# A nanobody against a bacterial PilZ domain protein

The starting design was a nanobody that sat against the C-terminal helices of its target, a bacterial protein containing a type IV pilus assembly PilZ domain, with CDR3 reaching toward the target's N-terminal loop.

Target sequence: MDEKRGSVRWNIILPIRYMGFAKHNEGYARTKDLSTTGACVETVEKHEPGDKLNVMFEFPDVEGTVCVESEVIWQKHSQGFQEEYNYLTGLAFRRIRDCHKQCILDYVIDHHPQQLRERWWQGV

Starting nanobody: EVQLQASGGGFVQPGGSLRLSCAASGSLFLVIAIGWFRQAPGKEREFVSAILARGPDLSYYADSVKGRFTISRDNSKNTVYLQMNSLRAEDTATYYCAPLHAESPPGAYDYWGQGTQVTVSS

Predicted starting complex, target first:
Amino acid sequence: MDEKRGSVRWNIILPIRYMGFAKHNEGYARTKDLSTTGACVETVEKHEPGDKLNVMFEFPDVEGTVCVESEVIWQKHSQGFQEEYNYLTGLAFRRIRDCHKQCILDYVIDHHPQQLRERWWQGV
Amino acid sequence: EVQLQASGGGFVQPGGSLRLSCAASGSLFLVIAIGWFRQAPGKEREFVSAILARGPDLSYYADSVKGRFTISRDNSKNTVYLQMNSLRAEDTATYYCAPLHAESPPGAYDYWGQGTQVTVSS
Repeated sequence: MDEKRGSVRWNIILPIRYMGFAKHNEGYARTKDLSTTGACVETVEKHEPGDKLNVMFEFPDVEGTVCVESEVIWQKHSQGFQEEYNYLTGLAFRRIRDCHKQCILDYVIDHHPQQLRERWWQGV
Repeated sequence: EVQLQASGGGFVQPGGSLRLSCAASGSLFLVIAIGWFRQAPGKEREFVSAILARGPDLSYYADSVKGRFTISRDNSKNTVYLQMNSLRAEDTATYYCAPLHAESPPGAYDYWGQGTQVTVSS
């Protein structure tokens, strides 16, 4: 795998809501990791690669909802929430505003500075 | 987008001091931190120090330089400094500064630019 083109991912647990387009329900999920370009989330529903989901983030320090248009890239079974969160779902953000990318980065800086230190410059 | 220029290297005797500068121009959008790295001839490039590009003055040091080097930033000049004290021969290297960008990590494939040479010798 060529990591030179990947975005930085942080191990960030955030609650999210999503709305599917074609066969939709609203759902609740939580992130397992997050970047400015995508996320791995734990979901109740099985999704197919190519499915589009609108994802709504609720950052604790931000008034209002950060909305992102995303696409399912992969899904697999996981040990998530024991009863119903049995899927890991990989999302690519297809439309995300610059200010929302900044919200993600600011959250990481404010709440998870240890991950920045440990993930980024020790592996150079 | 962001362009970083390292400068301030030179020749110094062991125990001496130097101050390197990393001047930033262009956009710092999604730049998390600015870091110093060094590479001696025949060796791998190694991390030296980093500082957050915005927000609080949080900084990080490789073990080999803790207590001797101090990183700082001056937001009015868009410049990061590396104060190097108690220099030793093993600090001899070309020093580079690079951005830690959220979507293009520097440790893999980003252009590092020209470095600035530090030579510590009697």

Numbering is sequential along each chain, not by an antibody scheme, and residues belong to the nanobody unless marked as the target's.

In CDR1, Phe29 lay against target Asp98, Leu30 against target Lys101 and Leu105, and Ile32 against target Trp10, Leu105 and Leu116. Ala50, Leu100 and the framework residues Phe37, Phe47, Tyr60 and Trp112 covered a hydrophobic patch around target Trp120, Trp121 and Val124. In CDR3, Ala102 paired its backbone with target Val8, while Glu103 hydrogen-bonded to target Thr36 and formed a salt bridge with target Lys101.

All structures and effects described here were predicted by computer, and none was confirmed by experiment. Each design was made from, and compared with, the best one so far, called the reference.

## CDR1 and CDR3

Design 1 carried Phe29→Val + Glu103→Ser + Tyr109→Trp. Phe29 had touched target Asp98 and Glu103 target Thr36, Thr37 and Lys101, while Tyr109 had no stable partner. The combination was predicted to be severely damaging. Val29 met target Gln102 and Trp109 met target Trp120. Ser103 hydrogen-bonded to target Ser7 and Thr36 but could not supply the salt bridge, a plausible source of the loss.

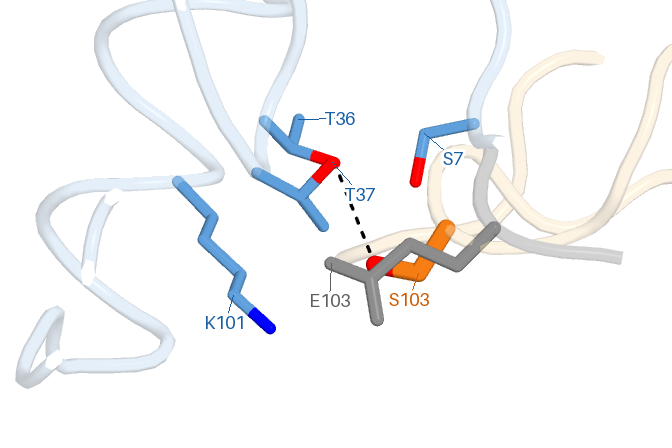
Glu103→Ser beside target Ser7, Thr36, Thr37 and Lys101, with the old side chain gray, the new one orange and target residues blue. Dashes in these pictures mark polar contacts in a single prediction; only those that persist from model to model count as bonds in the text.

Design 2 made Phe29→Leu + Leu30→Val, where the old residues had covered target Asp98, Lys101 and Leu105. The prediction was that this was damaging. The pose shifted, both new residues contacted target Asp98 and Gln102, and Ala102 lost its backbone bond to target Val8. The shorter valine no longer reached target Leu105 and may have seated the loop differently.

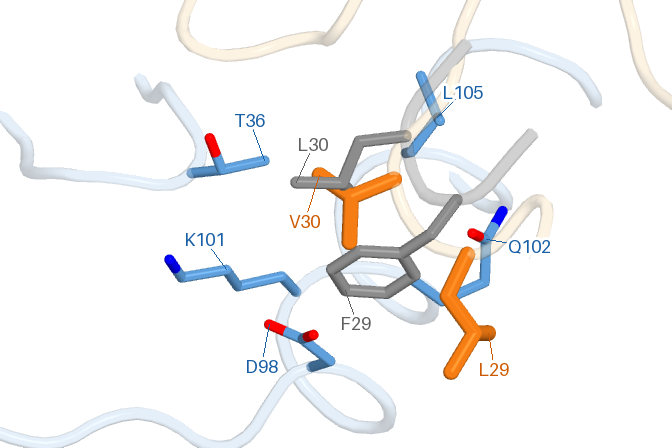
Phe29→Leu + Leu30→Val with target Asp98, Lys101, Gln102 and Leu105.

Design 3 introduced Leu100→Ala + Pro105→Gln. Leu100 had rested on target Trp120 and Trp121, and Pro105 had grazed target Gly6 and Val8. Predicted to be advantageous, this design became the reference. Ala100 kept contact with target Trp120, and Gln105 formed a backbone hydrogen bond with target Gly6. Replacing proline frees the backbone and adds an amide hydrogen, which may have helped, as may the smaller residue at 100.

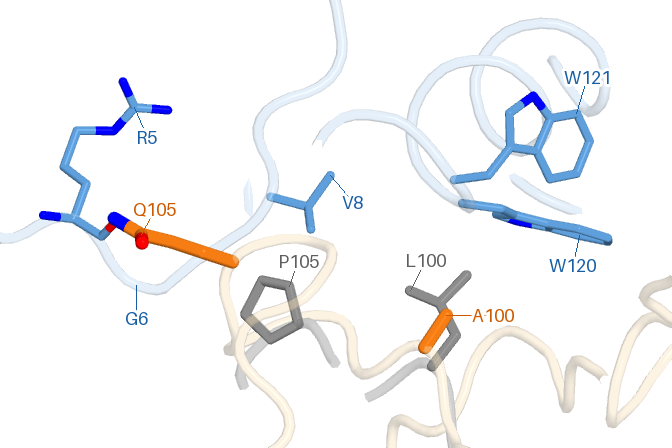
Leu100→Ala + Pro105→Gln with target Gly6, Val8, Trp120 and Trp121.

Design 4 combined Leu30→Ile + Ile32→Val + Pro106→Thr. Leu30 had contacted target Lys101, Ile32 target Leu105 and Leu116, and Pro106 target Arg119. These swaps were predicted to be damaging. Ile30 added target Gln102 and Val32 added target Trp120, but Thr106 found no lasting partner. Losing proline's contact and rigidity, or branching nearer the backbone at 30, perhaps outweighed those gains.

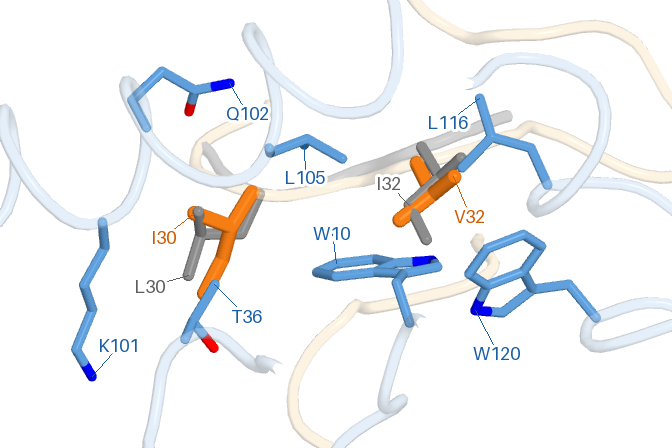
Leu30→Ile + Ile32→Val with target Lys101, Gln102, Leu105, Leu116 and Trp120.

## The target's helices and tryptophan pair

Design 5 made Phe29→Leu + Ala33→Met + Ala100→Ser. Phe29 had lain against target Asp98 and Lys101, and both alanines against target Trp120. The set was predicted to be advantageous and was carried forward as the reference. Leu29 stayed on target Asp98 and Ser100 on target Trp120, while Met33 spanned target Leu116, Trp120 and Trp121. Leu30 also gained packing and a backbone hydrogen bond with target Gln102. Flexible, nonpolar methionine probably filled space that alanine had left open, although its share was not isolated.

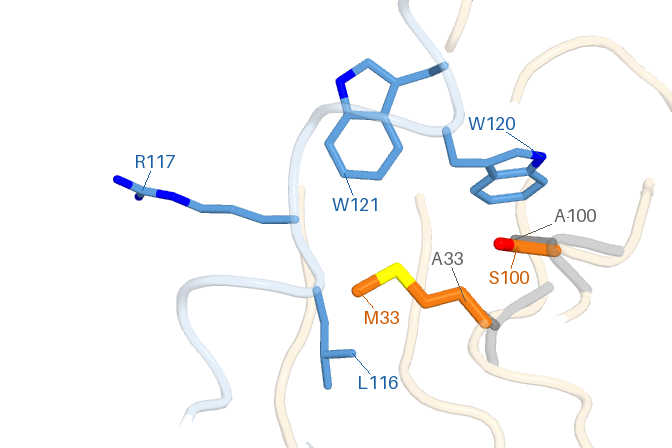
Ala33→Met + Ala100→Ser with target Leu116, Trp120 and Trp121.

Design 6 carried Leu30→Val + Gly35→Tyr + Ser104→Arg. Leu30 had engaged target Lys101 and Gln102, whereas Gly35 had only brushed target Trp120, and Ser104 target Gly6 and Val8. The predicted effect was severely damaging. Val30 and Arg104 made only faint contact. Tyr35 hydrogen-bonded to target Glu118 and Trp121, but Met33 and Ser100 came off target Trp120, suggesting that the large ring displaced its neighbors.

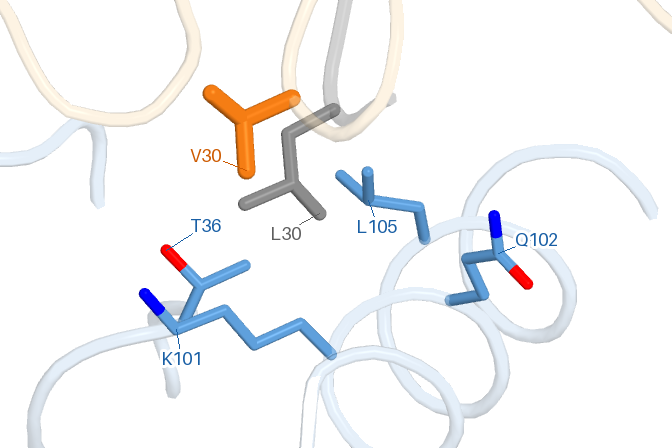
Leu30→Val with target Thr36, Lys101, Gln102 and Leu105.

Design 7 restored starting residues through Met33→Ala + Ser100→Leu + Gln105→Pro. Met33 and Ser100 had sat on the patch around target Trp120, and Gln105 along target Arg5, Gly6 and Ser7. The reversal was predicted to be damaging. Ala33 and Leu100 touched only target Trp120, and Pro105 just skimmed target Gly6. Thinner coverage of both regions likely explained the decline.

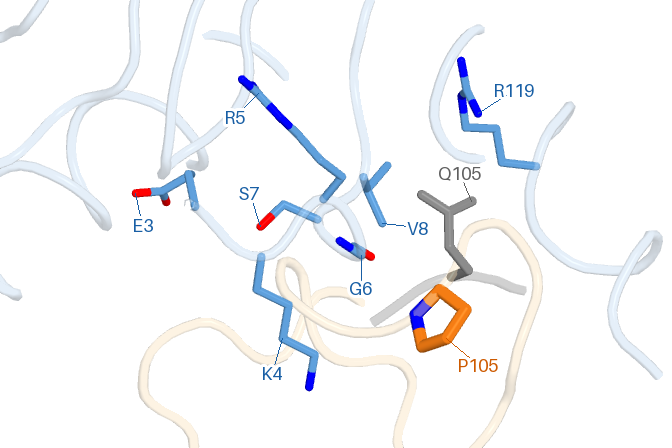
Gln105→Pro with target Arg5, Gly6, Ser7 and Val8.

Design 8 introduced Leu29→Thr + Leu30→Val + Glu103→Asp. The leucines had covered target Asp98, Lys101 and Gln102, and Glu103 target Thr36, Thr37 and Lys101. Together the swaps were predicted to be highly damaging. Asp103 kept the hydrogen bond and salt bridge but lost glutamate's packing. Thr29 and Val30 stayed on the helix, yet Ile32 and Met33 left target Leu116. Preserving charge was apparently not enough when these side chains were shortened.

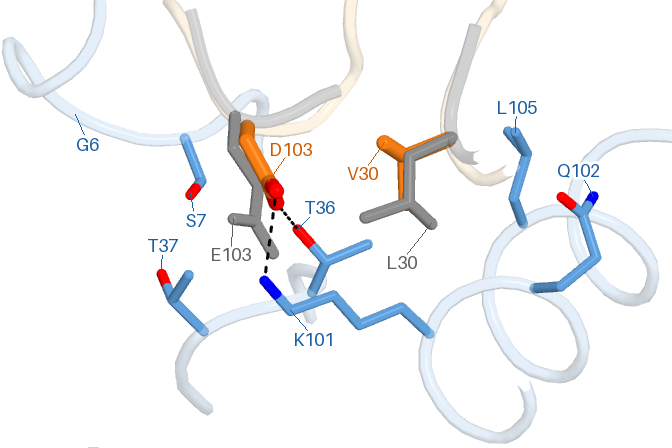
Leu30→Val + Glu103→Asp with target Thr36, Thr37, Lys101 and Gln102.

Design 9 paired Leu52→Met + Ser100→Ile, at positions that had touched target Leu116 and Trp120, respectively. This was predicted to be damaging. Met52 added target Ile109 and Ile100 added target Trp121, but Met33 lost target Leu116 and Phe37 lost target Trp120. The new side chains may have competed with packing already in place.

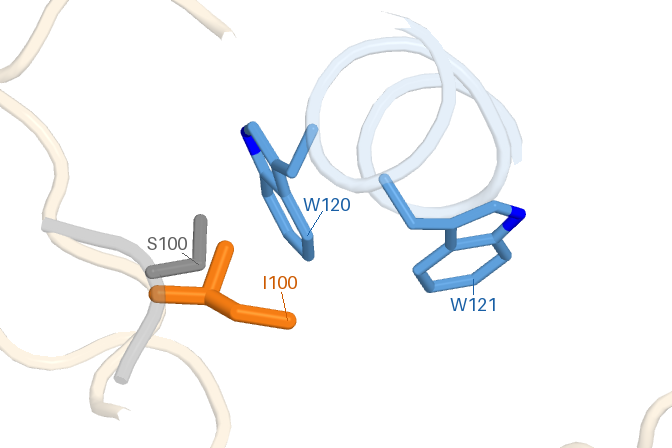
Ser100→Ile with target Trp120 and Trp121.

Design 10 made Leu30→Ser + Pro99→Lys. Leu30 had rested on target Lys101 and Gln102, and Pro99 had grazed target Trp120. The pair was predicted to be severely damaging. No reliable pose emerged, so contacts could not explain the result. Removing nonpolar bulk from CDR1 or placing a charge at the base of CDR3 could each have contributed.

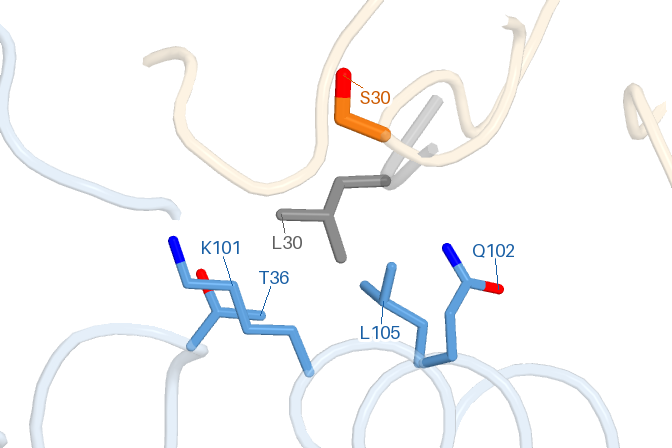
Leu30→Ser with target Lys101, Gln102 and Leu105.

Design 11 carried Leu52→Phe + Ser100→Tyr, replacing partners of target Leu116 and Trp120 with aromatic rings. In the prediction, the change was damaging. Phe52 spread over target Ile109, Pro113 and Leu116, and Tyr100 over target Val8 and Trp120. However, Met33 left target Leu116 and Gln105 lost its hydrogen bonds, again suggesting crowding.

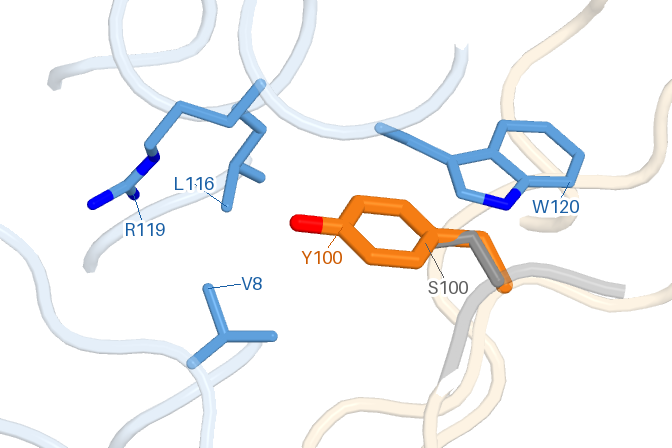
Ser100→Tyr with target Val8, Leu116, Arg119 and Trp120.

## Across the nanobody's loops

Design 12 introduced Leu58→Ile + Gly107→Ile. Leu58 had lightly touched target Pro113, and Gly107 target Trp120 and Gly123. The swaps were predicted to be tolerated, with essentially no change, and the reference was kept. Ile58 remained marginal and Ile107 had no consistent contact, as might be expected at the rim. Gln105 lost its hydrogen bonds to target Gly6 and Ser7, so those bonds were probably not essential.

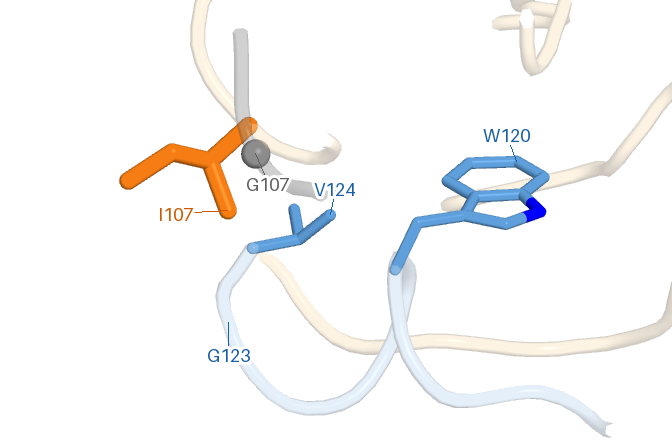
Gly107→Ile with target Trp120, Gly123 and Val124.

Design 13 combined Leu30→Val + Leu52→Trp + Pro106→Asn. Leu30 had contacted target Lys101 and Gln102, Leu52 target Leu116, and Pro106 target Trp120. A strongly damaging effect was predicted. Val30 and Trp52 made only glancing contact, Asn106 made none that lasted, and Met33 left target Leu116. New contacts elsewhere, including a hydrogen bond from Arg54 to target Gln102, seemingly could not replace the lost packing.

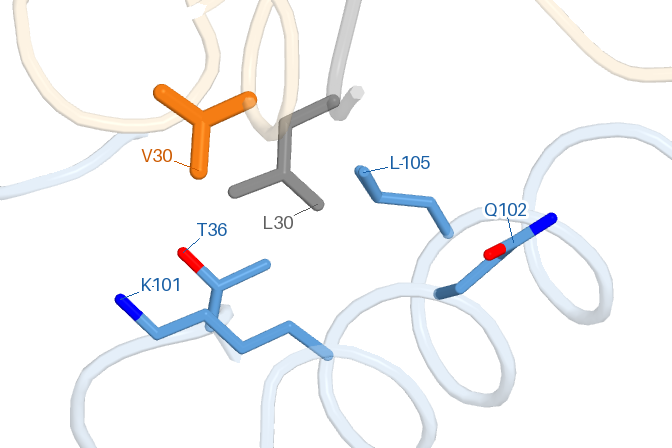
Leu30→Val near target Thr36, Lys101, Gln102 and Leu105.

Design 14 made Leu29→Phe + Leu30→Pro, where the leucines had faced target Asp98, Lys101 and Gln102. It was predicted to be severely damaging. The complex was too uncertain for contacts to be read. Since Phe29 had been accommodated in earlier references, proline's backbone constraint at 30 was the likelier cause.

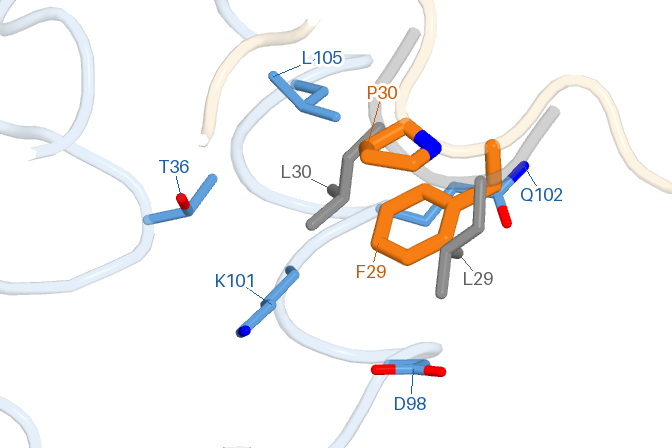
Leu29→Phe + Leu30→Pro with target Asp98, Lys101 and Gln102.

Design 15 carried Glu103→Phe + Gln105→Ile + Asp110→Glu. Glu103 had bonded to target Thr36 and Lys101, Gln105 to the backbone of target Gly6 and Ser7, and Asp110 had formed a salt bridge with target Lys4. These swaps were predicted to be highly damaging. Phe103 merely brushed target Gly6 and Ser7, Ile105 grazed target Arg119, and Glu110 had no stable partner. Loss of CDR3's polar network was the probable reason.

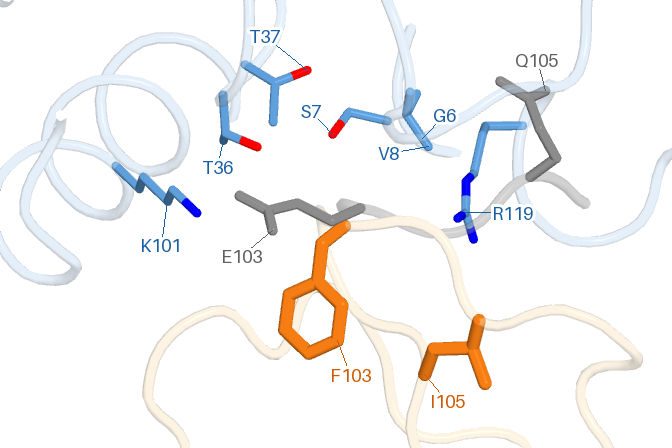
Glu103→Phe + Gln105→Ile with target Gly6, Ser7, Thr36, Lys101 and Arg119.

Design 16 introduced Leu52→Pro + Ala98→Thr + Gly107→Thr. Leu52 had leaned on target Leu116, while Ala98 and Gly107 had skimmed target Trp120. The result was predicted to be damaging. Thr98 gained target Trp121, but Pro52 only grazed target Ile109, and Thr107 target Gln122. Giving up leucine's hydrophobic contact may have mattered, along with Leu30 slipping off target Gln102.

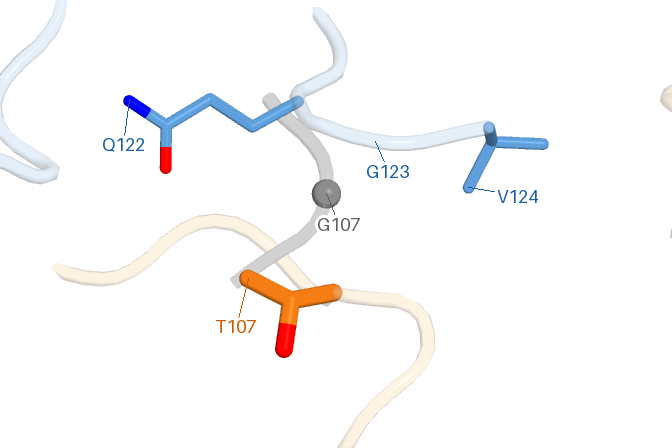
Gly107→Thr with target Gln122, Gly123 and Val124.

Design 17 combined Leu29→Ser + Leu30→Phe + Gly55→Thr. The leucines had covered target Asp98, Lys101 and Gln102, and Gly55 had brushed target Ile109. The predicted effect was severely damaging. Ser29 lost steady contact, Phe30 spread over the leucines' former partners, and Thr55 stayed peripheral. Met33 came off target Leu116, so the bulky ring may have moved CDR1 out of place.

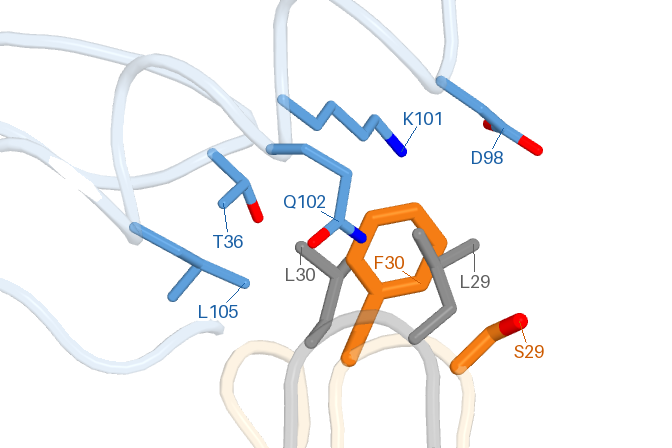
Leu29→Ser + Leu30→Phe with target Asp98, Lys101, Gln102 and Leu105.

## The whole interface

Design 5 was the best overall and had a confidently predicted interface. It differed from the start by Phe29→Leu + Ala33→Met + Leu100→Ser + Pro105→Gln.

Final nanobody: EVQLQASGGGFVQPGGSLRLSCAASGSLLLVIMIGWFRQAPGKEREFVSAILARGPDLSYYADSVKGRFTISRDNSKNTVYLQMNSLRAEDTATYYCAPSHAESQPGAYDYWGQGTQVTVSS

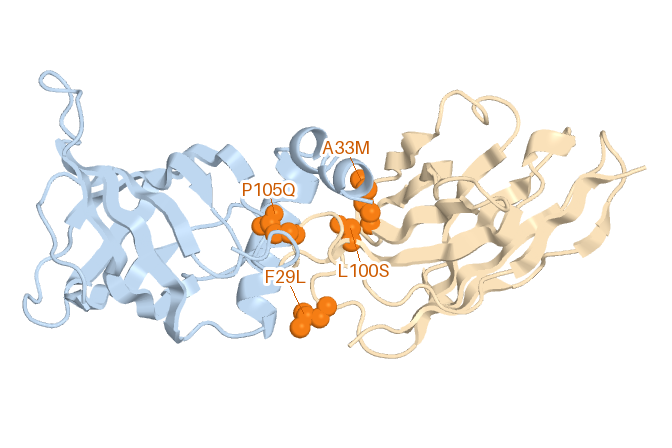
The final complex, with the target pale blue, the nanobody pale orange and side chains that differ from the start as orange spheres.

Because swaps always came in groups, preferences at single positions remained inferences. The predictions favored close hydrophobic coverage of target Leu116, Trp120 and Trp121: flexible Met33, aliphatic Ile32 and Leu52, the framework aromatics, and a small residue at 100. Along target Asp98, Lys101 and Gln102, they favored leucines at 29 and especially 30, since every design that replaced Leu30 fared worse.

In CDR3, the predictions favored glutamate at 103, with both the charge to pair with target Lys101 and the length to lie against target Thr36 and Thr37. They also favored glutamine over proline at 105, with Pro106 retained and Asp110 facing target Lys4. Positions 58 and 107 allowed some freedom. The changes to avoid were shortening or neutralizing Glu103, altering Leu30, and adding bulk at 35, 52 or 100, where new contacts repeatedly came at the expense of existing ones.